# Tuning an antibody Fv against a BlaI/MecI/CopY family regulator

The starting design was an antibody Fv for which the prediction found no reliable placement on its target, a BlaI/MecI/CopY family transcriptional regulator from an Acidimicrobiales bacterium. All structures and binding outcomes here were computed, and none was measured.

Target sequence, possibly a single domain: MGALEKAVMDVVWTDGGWMAPGEVHALLASERGLAYTTVTTVMVRLFDKGRLERRKDGRAFAYHPTSTRTEWAAAQMDQALGAVVDRRSTLTHFLDRLDDADRTQIRRMLIAKEHS

Starting Fv: VH: DVQLQESGPSLVKPSQTLSLTCSVTGDENRHNRASWIRKFPGNRLEYMGYVFYRGSPEYNPSLKSRISITRDTSKNQYYLDLNSVTTEDTATYYCANNGGKYWGQGTLVTVSA VL: DIVLTQSPATLSVTPGNSVSLSCRASQSLKGMMHWYQQKSHESPRLLIKYNHLLESGIPSRFRGRGRGTRFRLSINSVETEDFGMYFCQQRKSRPVTFGGGTKLEIK

Predicted complex (target, then binder):
Amino acid sequence: MGALEKAVMDVVWTDGGWMAPGEVHALLASERGLAYTTVTTVMVRLFDKGRLERRKDGRAFAYHPTSTRTEWAAAQMDQALGAVVDRRSTLTHFLDRLDDADRTQIRRMLIAKEHS
Amino acid sequence: DVQLQESGPSLVKPSQTLSLTCSVTGDENRHNRASWIRKFPGNRLEYMGYVFYRGSPEYNPSLKSRISITRDTSKNQYYLDLNSVTTEDTATYYCANNGGKYWGQGTLVTVSA
Amino acid sequence: DIVLTQSPATLSVTPGNSVSLSCRASQSLKGMMHWYQQKSHESPRLLIKYNHLLESGIPSRFRGRGRGTRFRLSINSVETEDFGMYFCQQRKSRPVTFGGGTKLEIK
């Protein structure tokens, strides 16, 4: 995912609602000097990739992400784990990088899943 | 036009679960998010959380242990459950959608013994 | 959590005069903030989204300004229907938070 695609997704995820390209452009242009048509092209591309969905809102489309930021991040983690040969070592390195609060939370979640 | 309306009890006893329904009309996509916001006496607004169209909620951390927000896509309804309420949960409860353009009328819920 | 501090708490104005309401954030919002009006016995009404964009149906006498951590809502030539509460809301960081409000009242 390119830098502008990431910037657009970050805006849409942060907003939490349906956004028109003009609204996304207003947020991004103040810091990036972007043309409106550049933002629209990226949003159509993200729609074509299934990262955004859209609906008519008056005379234009409004866009909404197809997943939450956390759902997308979890999918990226799963994909990364699926790409490695040594899953055990990979998981060990990941767990070693966690702080104590996160590690405790993961332990609680695993215990809960064993009892369901 | 999108319209939202809150419904549920106006009086709940302490330690019980507050359960509210948000009914949405005029939204044909069924992919919207709905948020719950409450206004305390003294005019303080608190964003409680929302549910994504696939039922994936995000909550205000201050409420995480007590709150559940869910959706019934077939009825175009969103639900708020707030467990173990106290008198401090007395507030007017609103549902809203689409970045805050559309709000329900609000429903006052009083928590009293 | 991002704290929004609105000032003044109460602002008295004679209709026809202009006012400016302040909202300060504990960290940069990057334009991810909205302004709401709430009159007695009504639901909040979205006025300004993303700091600068006037919501459909809102009079042009309302205008948002600011950037970073300092934001203002101006109302040119206040009308009698403008009296009520005004809230800023940030959407930059979860959880979404509101300012404490400014009461706009008749002088």

Residues are numbered sequentially along each chain, without an antibody numbering scheme. Each mutant was built on, and compared with, the best design so far, called the reference.

## Heavy Asp27Trp + His31Asn + Phe52Leu + light Leu53Tyr

These mutations lay in CDR-H1, H2 and L2, where the old residues had no assignable partners. The mutant came out behind in the prediction and was dropped. It too lacked a dependable pose, leaving no contacts to explain the result.

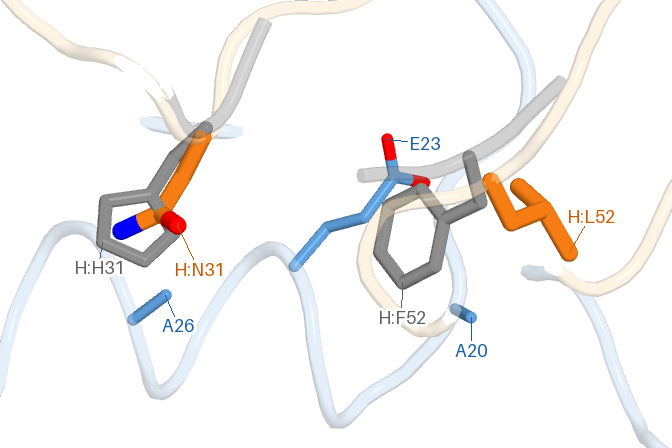
Heavy Phe52Leu and His31Asn near target Ala20, Glu23 and Ala26, with the old binder laid onto the new pose, old side chains gray, new ones orange and target residues blue. The close-ups each come from a single predicted structure, whose polar contacts are dashed; the text goes by what most predictions agree on, which may be fewer bonds.

## Heavy Arg33Ser + Phe52Ile + Glu58Phe + light Leu53Thr

The same loops lost two charges, again at positions with no known partners. Predicted binding was weaker, and the placement stayed uncertain.

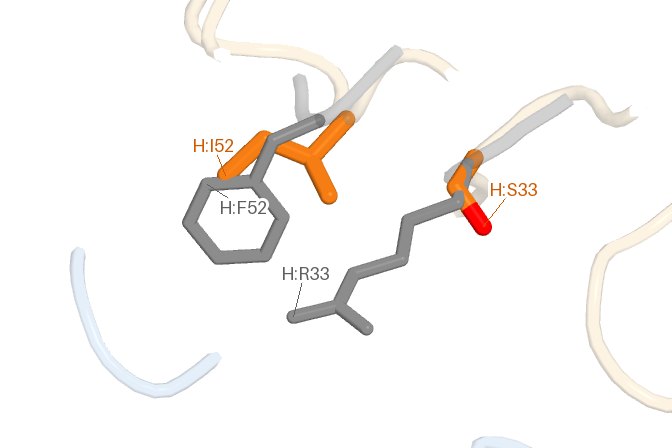
Heavy Phe52Ile and Arg33Ser, old binder laid onto the new pose, with no target residue close enough to draw.

## Heavy Asn29Trp + Asn32Val + light Lys49Tyr + Tyr50His

Two CDR-H1 asparagines became hydrophobic, while a light framework lysine and its CDR-L2 neighbor changed too; none had established contacts. This mutant underperformed in silico and found no settled pose.

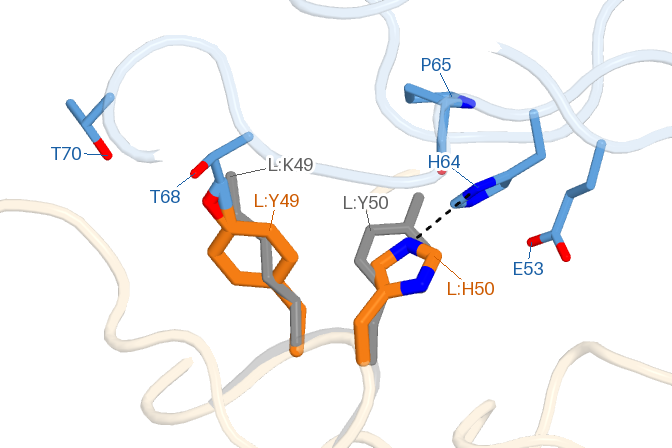
Light Tyr50His and Lys49Tyr, old binder laid onto the new pose, with target Glu53, His64, Pro65, Thr68 and Thr70.

## Heavy Phe52Gly + Asn98Tyr + Gly99Ser + light Gly31Ser

An aromatic ring left CDR-H2, another entered H3, and glycines in H3 and L1 became serines, all at sites without defined contacts. The prediction put the mutant behind, with no trustworthy interface to show why.

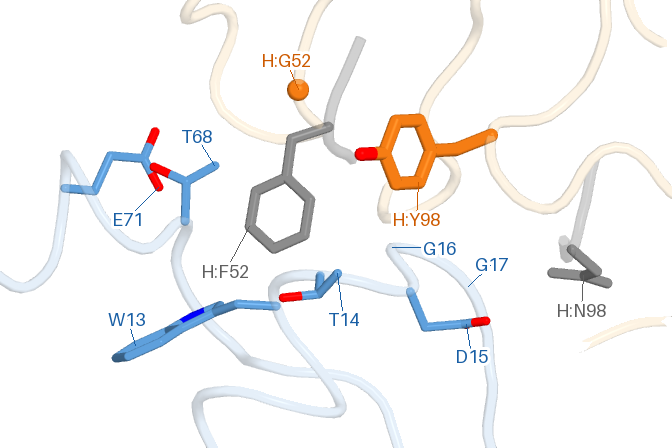
Heavy Phe52Gly and Asn98Tyr with target Trp13 through Gly17, Thr68 and Glu71.

## Heavy Asn29Ser

A CDR-H1 asparagine with no identified partner became a smaller polar residue. Predicted binding was essentially unchanged and the pose unresolved, so Asn29 stayed.

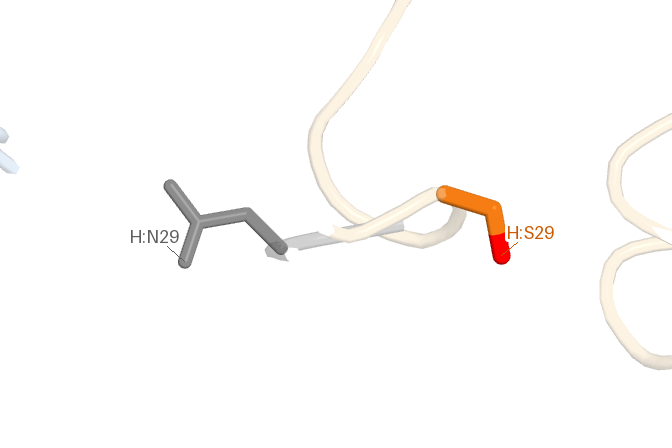
Heavy Asn29Ser, old binder laid onto the new pose, with no target residue within drawing range.

## Heavy Phe52Ile + Asn98Trp + Gly99Leu + light Tyr50Asn

CDR-H3 gained hydrophobic bulk while H2 and L2 each lost a ring, at positions whose contacts were unknown. The mutant underperformed in silico and still could not be placed. The starting design remained the reference.

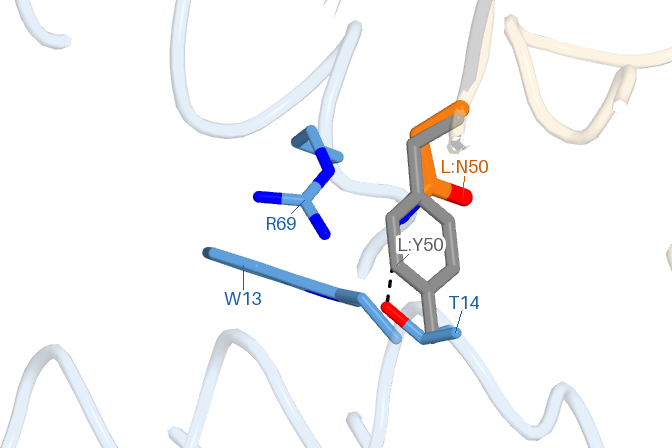
Light Tyr50Asn, old binder laid onto the new pose, with target Trp13, Thr14 and Arg69.

## Heavy His31Arg

This CDR-H1 histidine, also without a known partner, gave way to a longer, positively charged side chain. The mutant came out ahead in the prediction and became the reference.

A defined pose appeared. Heavy Arg31 formed a salt bridge with Glu53 on a target strand, and its backbone hydrogen-bonded to Trp18 in a target loop. Arginine's reach and charge plausibly helped the Fv settle into this orientation.

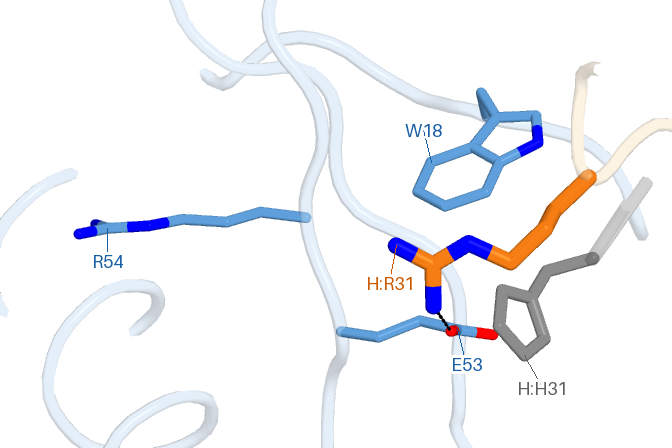
Heavy His31Arg with target Trp18, Glu53 and Arg54.

## Heavy Asn32Asp + Tyr53His + Ser56Arg + Asn98Phe

Heavy Asn32 and Asn98 both hydrogen-bonded to target Arg55. In CDR-H2, Tyr53 lay against target Glu53 and hydrogen-bonded to it, while Ser56 had no lasting partner. Predicted binding was stronger, and all four mutations were kept.

Heavy Asp32 now formed a salt bridge with target Arg55, and Phe98 rested on target Asp15, Gly16 and Gly17. Heavy His53 only grazed target Glu53, and Arg56 had no steady contact. Elsewhere, light Arg94 gained a hydrogen bond to the backbone of target Asp15, while heavy Arg33 stopped packing on target Gly16. Charge pairing and a flat ring over exposed glycine backbone were plausible benefits, though neither was tested alone.

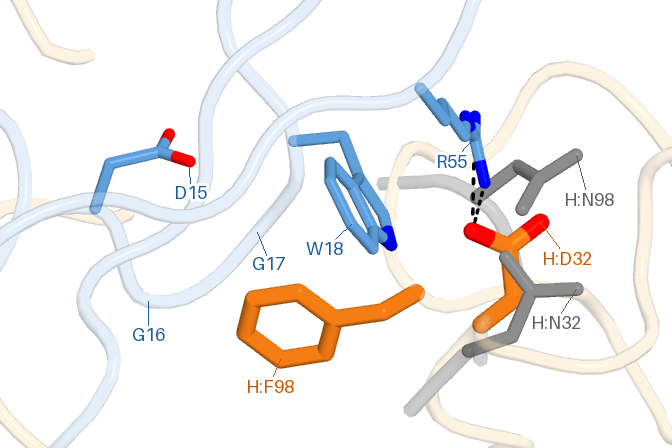
Heavy Asn98Phe and Asn32Asp with target Asp15 through Trp18 and Arg55.

## Heavy Arg31Lys + Phe98Ser + light Lys30Thr + Arg94Tyr

Heavy Arg31 engaged target Trp18, Glu53 and the Arg54 backbone, and Phe98 covered target Asp15 through Gly17. Light Lys30 brushed target Leu27, while Arg94 in CDR-L3 hydrogen-bonded to the backbone of target Thr14 and Asp15. The mutant fell far behind in the prediction and was discarded.

The pose was no longer reliable. Disturbing several anchors together probably undid it, but no single mutation could be blamed.

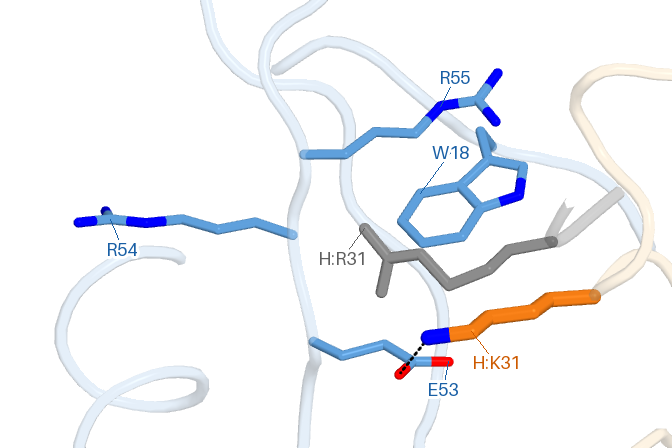
Heavy Arg31Lys with target Trp18, Glu53, Arg54 and Arg55.

## Heavy Ala34Trp

Ala34, at the end of CDR-H1, made no sustained contact with the target. The mutant outperformed the reference in silico and replaced it.

Trp34 made no such contact either, but neighboring heavy Arg33 regained its packing on target Gly16. The large ring may have supported the loop from within the Fv, an indirect effect that the contacts could not confirm.

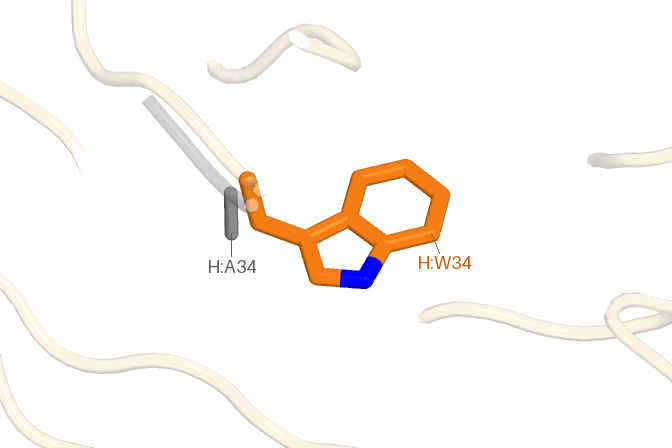
Heavy Ala34Trp, with no target residue near enough to draw.

## Heavy Arg54His

Arg54 in CDR-H2 formed a salt bridge with target Glu53, hydrogen-bonded to the backbone of target Pro65 and leaned on Thr66. Predicted binding was weaker with histidine, so arginine stayed.

Heavy His54 managed only a hydrogen bond to target Glu53. Shorter and mostly neutral, it probably could replace neither the charge nor the reach.

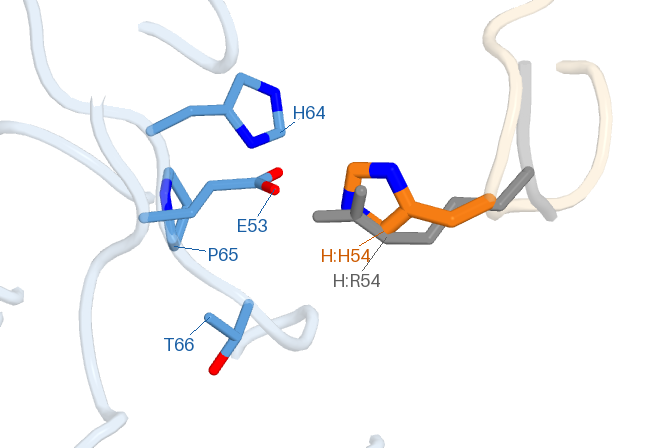
Heavy Arg54His with target Glu53, His64, Pro65 and Thr66.

## Heavy Arg31Lys + Arg33Gln + Phe52Asp + Pro57Thr

Heavy Arg31 held target Trp18, Glu53 and Arg54, and Arg33 hydrogen-bonded to target His64 and the Gly16 backbone. Heavy Phe52 sat against target His64, while Pro57 had no steady partner. The mutant underperformed by a wide margin in silico and was rejected.

Its placement became uncertain. Removing two arginines while adding an acid may have suited this partly acidic surface poorly, although the effects were not separated.

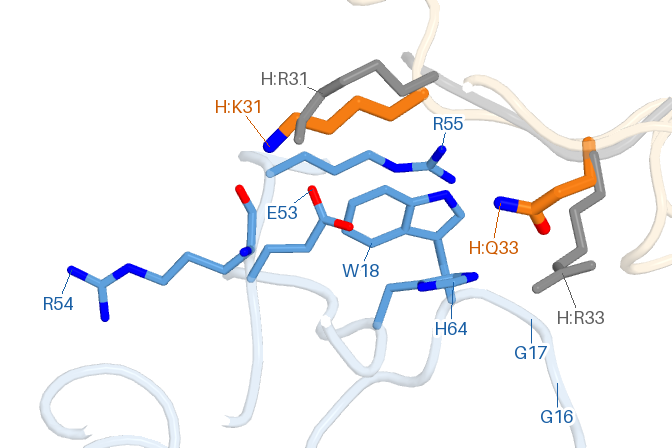
Heavy Arg33Gln and Arg31Lys, mutant laid onto the earlier pose, with target Gly16 through Trp18, Glu53 through Arg55 and His64.

## Heavy Arg33Tyr + Phe98Tyr + light Met32Leu + Arg94Trp

Heavy Arg33 contacted target Gly16 and His64, and Phe98 lay over target Gly16 and Gly17. Light Met32 in CDR-L1 touched target Thr14, Asp15 and Leu27, and Arg94 bonded to the backbone of target Thr14 and Asp15. Predicted binding was much weaker, and the reference stood.

Again the pose dissolved. Both mutants that made light Arg94 aromatic had lost their placement, suggesting that its hydrogen bonds mattered, but both also changed heavy Phe98, among other residues.

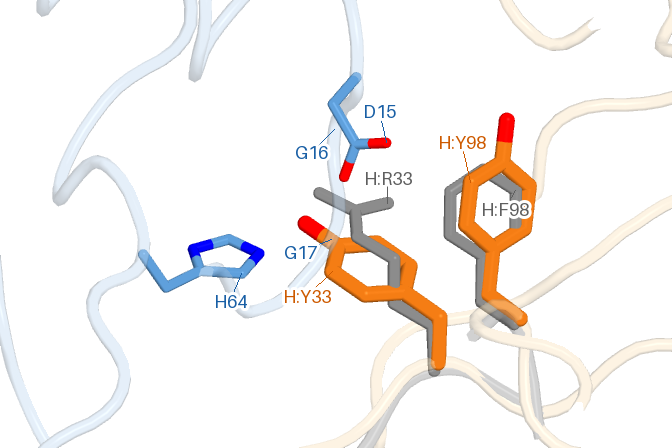
Heavy Arg33Tyr and Phe98Tyr, mutant laid onto the earlier pose, with target Asp15, Gly16, Gly17 and His64.

## Heavy Arg31Gly

This mutation removed the side chain that packed on target Trp18, paired with Glu53 and bonded to the Arg54 backbone. The mutant came out behind in the prediction and was not kept.

Gly31 retained only the backbone hydrogen bond to target Trp18, so the lost side-chain contacts likely explained the decline. The pose survived, however, which suggested that the collapses seen with Arg31Lys owed something to the accompanying mutations.

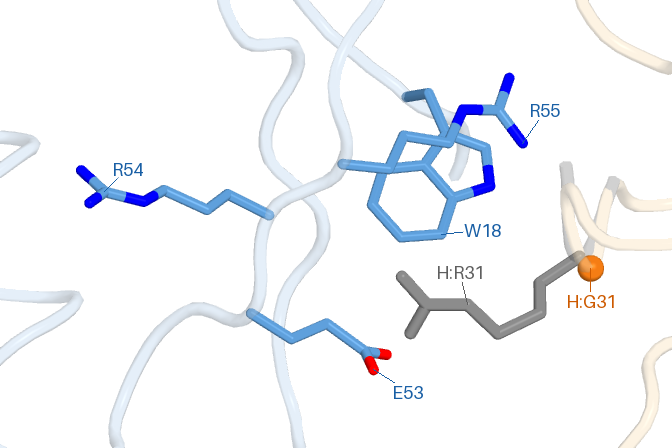
Heavy Arg31Gly with target Trp18, Glu53, Arg54 and Arg55.

## Heavy Arg33Phe + Phe52Met + light Met32Phe + Asn51Ala

Heavy Arg33 bonded to target Gly16 and His64, and Phe52 packed against the same histidine. Light Met32 touched target Thr14, Asp15 and Leu27, while Asn51 in CDR-L2 had no regular contact. This combination outperformed the reference in silico and was carried forward.

Heavy Phe33 lay against target Gly17 and His64, and light Phe32 kept the methionine's contacts while also reaching target Val11. Heavy Met52 and light Ala51 had no steady partners. Heavy His53 gained a hydrogen bond to target Glu53, and light Arg67 gained bonds to target Ser30 and the Leu27 backbone. In exchange, heavy Arg54 let go of target Pro65 and Thr66, and light Arg91 lost a salt bridge with target Asp15.

Broader aromatic packing may have outweighed those losses, though no mutation was isolated. Because phenylalanine was accepted at heavy 33, the earlier tyrosine mutant's decline could not simply be blamed on a ring there.

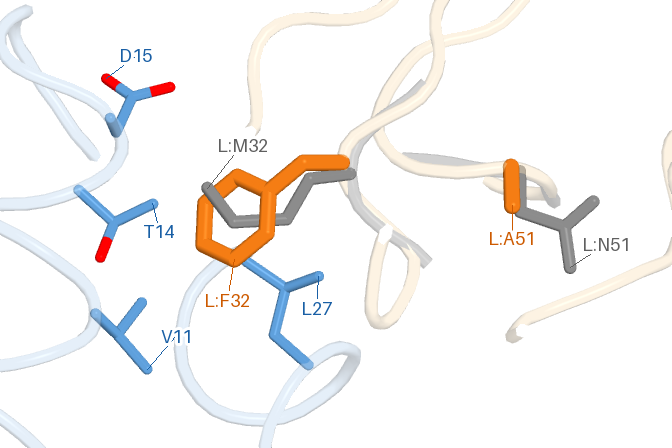
Light Met32Phe and Asn51Ala with target Val11, Thr14, Asp15 and Leu27.

## Light His52Ile

His52 in CDR-L2 only skimmed Ala26 on a target helix. The mutant came out about level in the prediction, so histidine stayed.

Light Ile52 packed against target Ala26, but heavy His53 lost its hydrogen bond to target Glu53. The gain and loss may have cancelled.

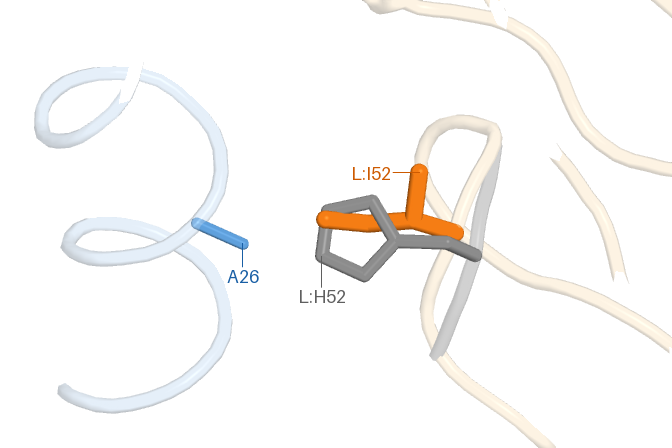
Light His52Ile with target Ala26.

## Light Lys30Arg

Lys30 in CDR-L1 made only glancing contact with target Leu27. Predicted binding hardly changed, and the mutation was not adopted.

Light Arg30 formed a salt bridge with target Asp10 and a hydrogen bond to Thr14, and light Arg91 regained its bridge with target Asp15. These additions did not account for the flat result; exposed polar contacts may barely repay the cost of displacing water.

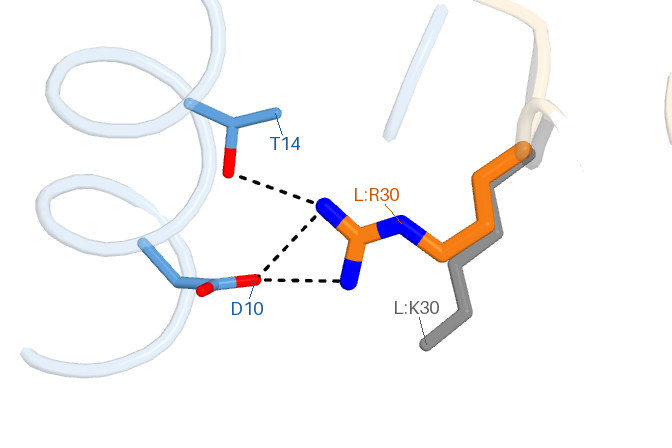
Light Lys30Arg with target Asp10 and Thr14.

## The best design and what the target favors

The best design carried heavy His31Arg + Asn32Asp + Arg33Phe + Ala34Trp + Phe52Met + Tyr53His + Ser56Arg + Asn98Phe and light Met32Phe + Asn51Ala. It came out far ahead of the start in the prediction, with a confidently modelled interface.

Its sequence: VH: DVQLQESGPSLVKPSQTLSLTCSVTGDENRRDFWSWIRKFPGNRLEYMGYVMHRGRPEYNPSLKSRISITRDTSKNQYYLDLNSVTTEDTATYYCANFGGKYWGQGTLVTVSA VL: DIVLTQSPATLSVTPGNSVSLSCRASQSLKGFMHWYQQKSHESPRLLIKYAHLLESGIPSRFRGRGRGTRFRLSINSVETEDFGMYFCQQRKSRPVTFGGGTKLEIK

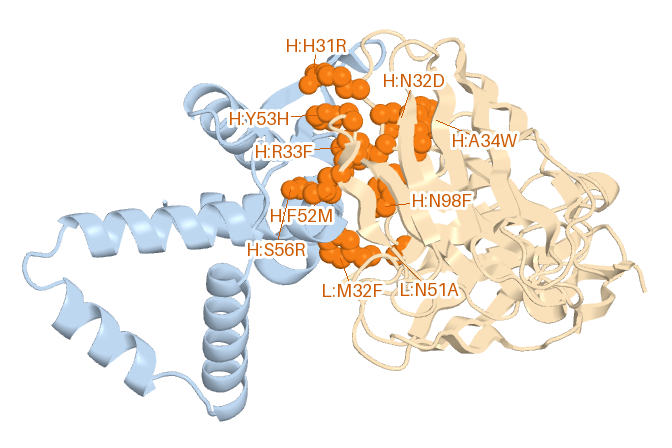
The whole final complex, target pale blue and binder pale orange, with side chains that differ from the start as orange spheres.

On the target's strands, the predictions favored complementary charges. Heavy Arg31, the best-supported anchor, paired with target Glu53, assisted by a hydrogen bond from heavy His53. Heavy Asp32 paired with target Arg55, and heavy Arg30 with target Asp57, despite lying near the like-charged Arg55. Over the target's Gly16 and Gly17 and nearby His64, the favored side chains were flat and hydrophobic: heavy Phe98 and Phe33.

On the helices, the predictions favored packing bordered by basic residues. Light Phe32 covered target Val11, Thr14, Asp15 and Leu27; light Tyr50 bonded to target Asp15 and lay against Met19, Glu23 and Leu27; and light Leu53 met target Glu23 and Ala26. Light Lys49, light Arg67 and heavy Arg56 paired with target Glu23, Glu31 and Glu71, respectively, while light Arg94 held the backbone of target Thr14 and Asp15. Most of these roles were never tested singly.

The predictions favored keeping tryptophan at heavy 34, although it made no steady target contact. They argued against glycine at heavy 31, histidine at heavy 54, and replacing heavy Phe98 and light Arg94 together. Extra contacts from light positions 30 and 52 brought no clear predicted gain.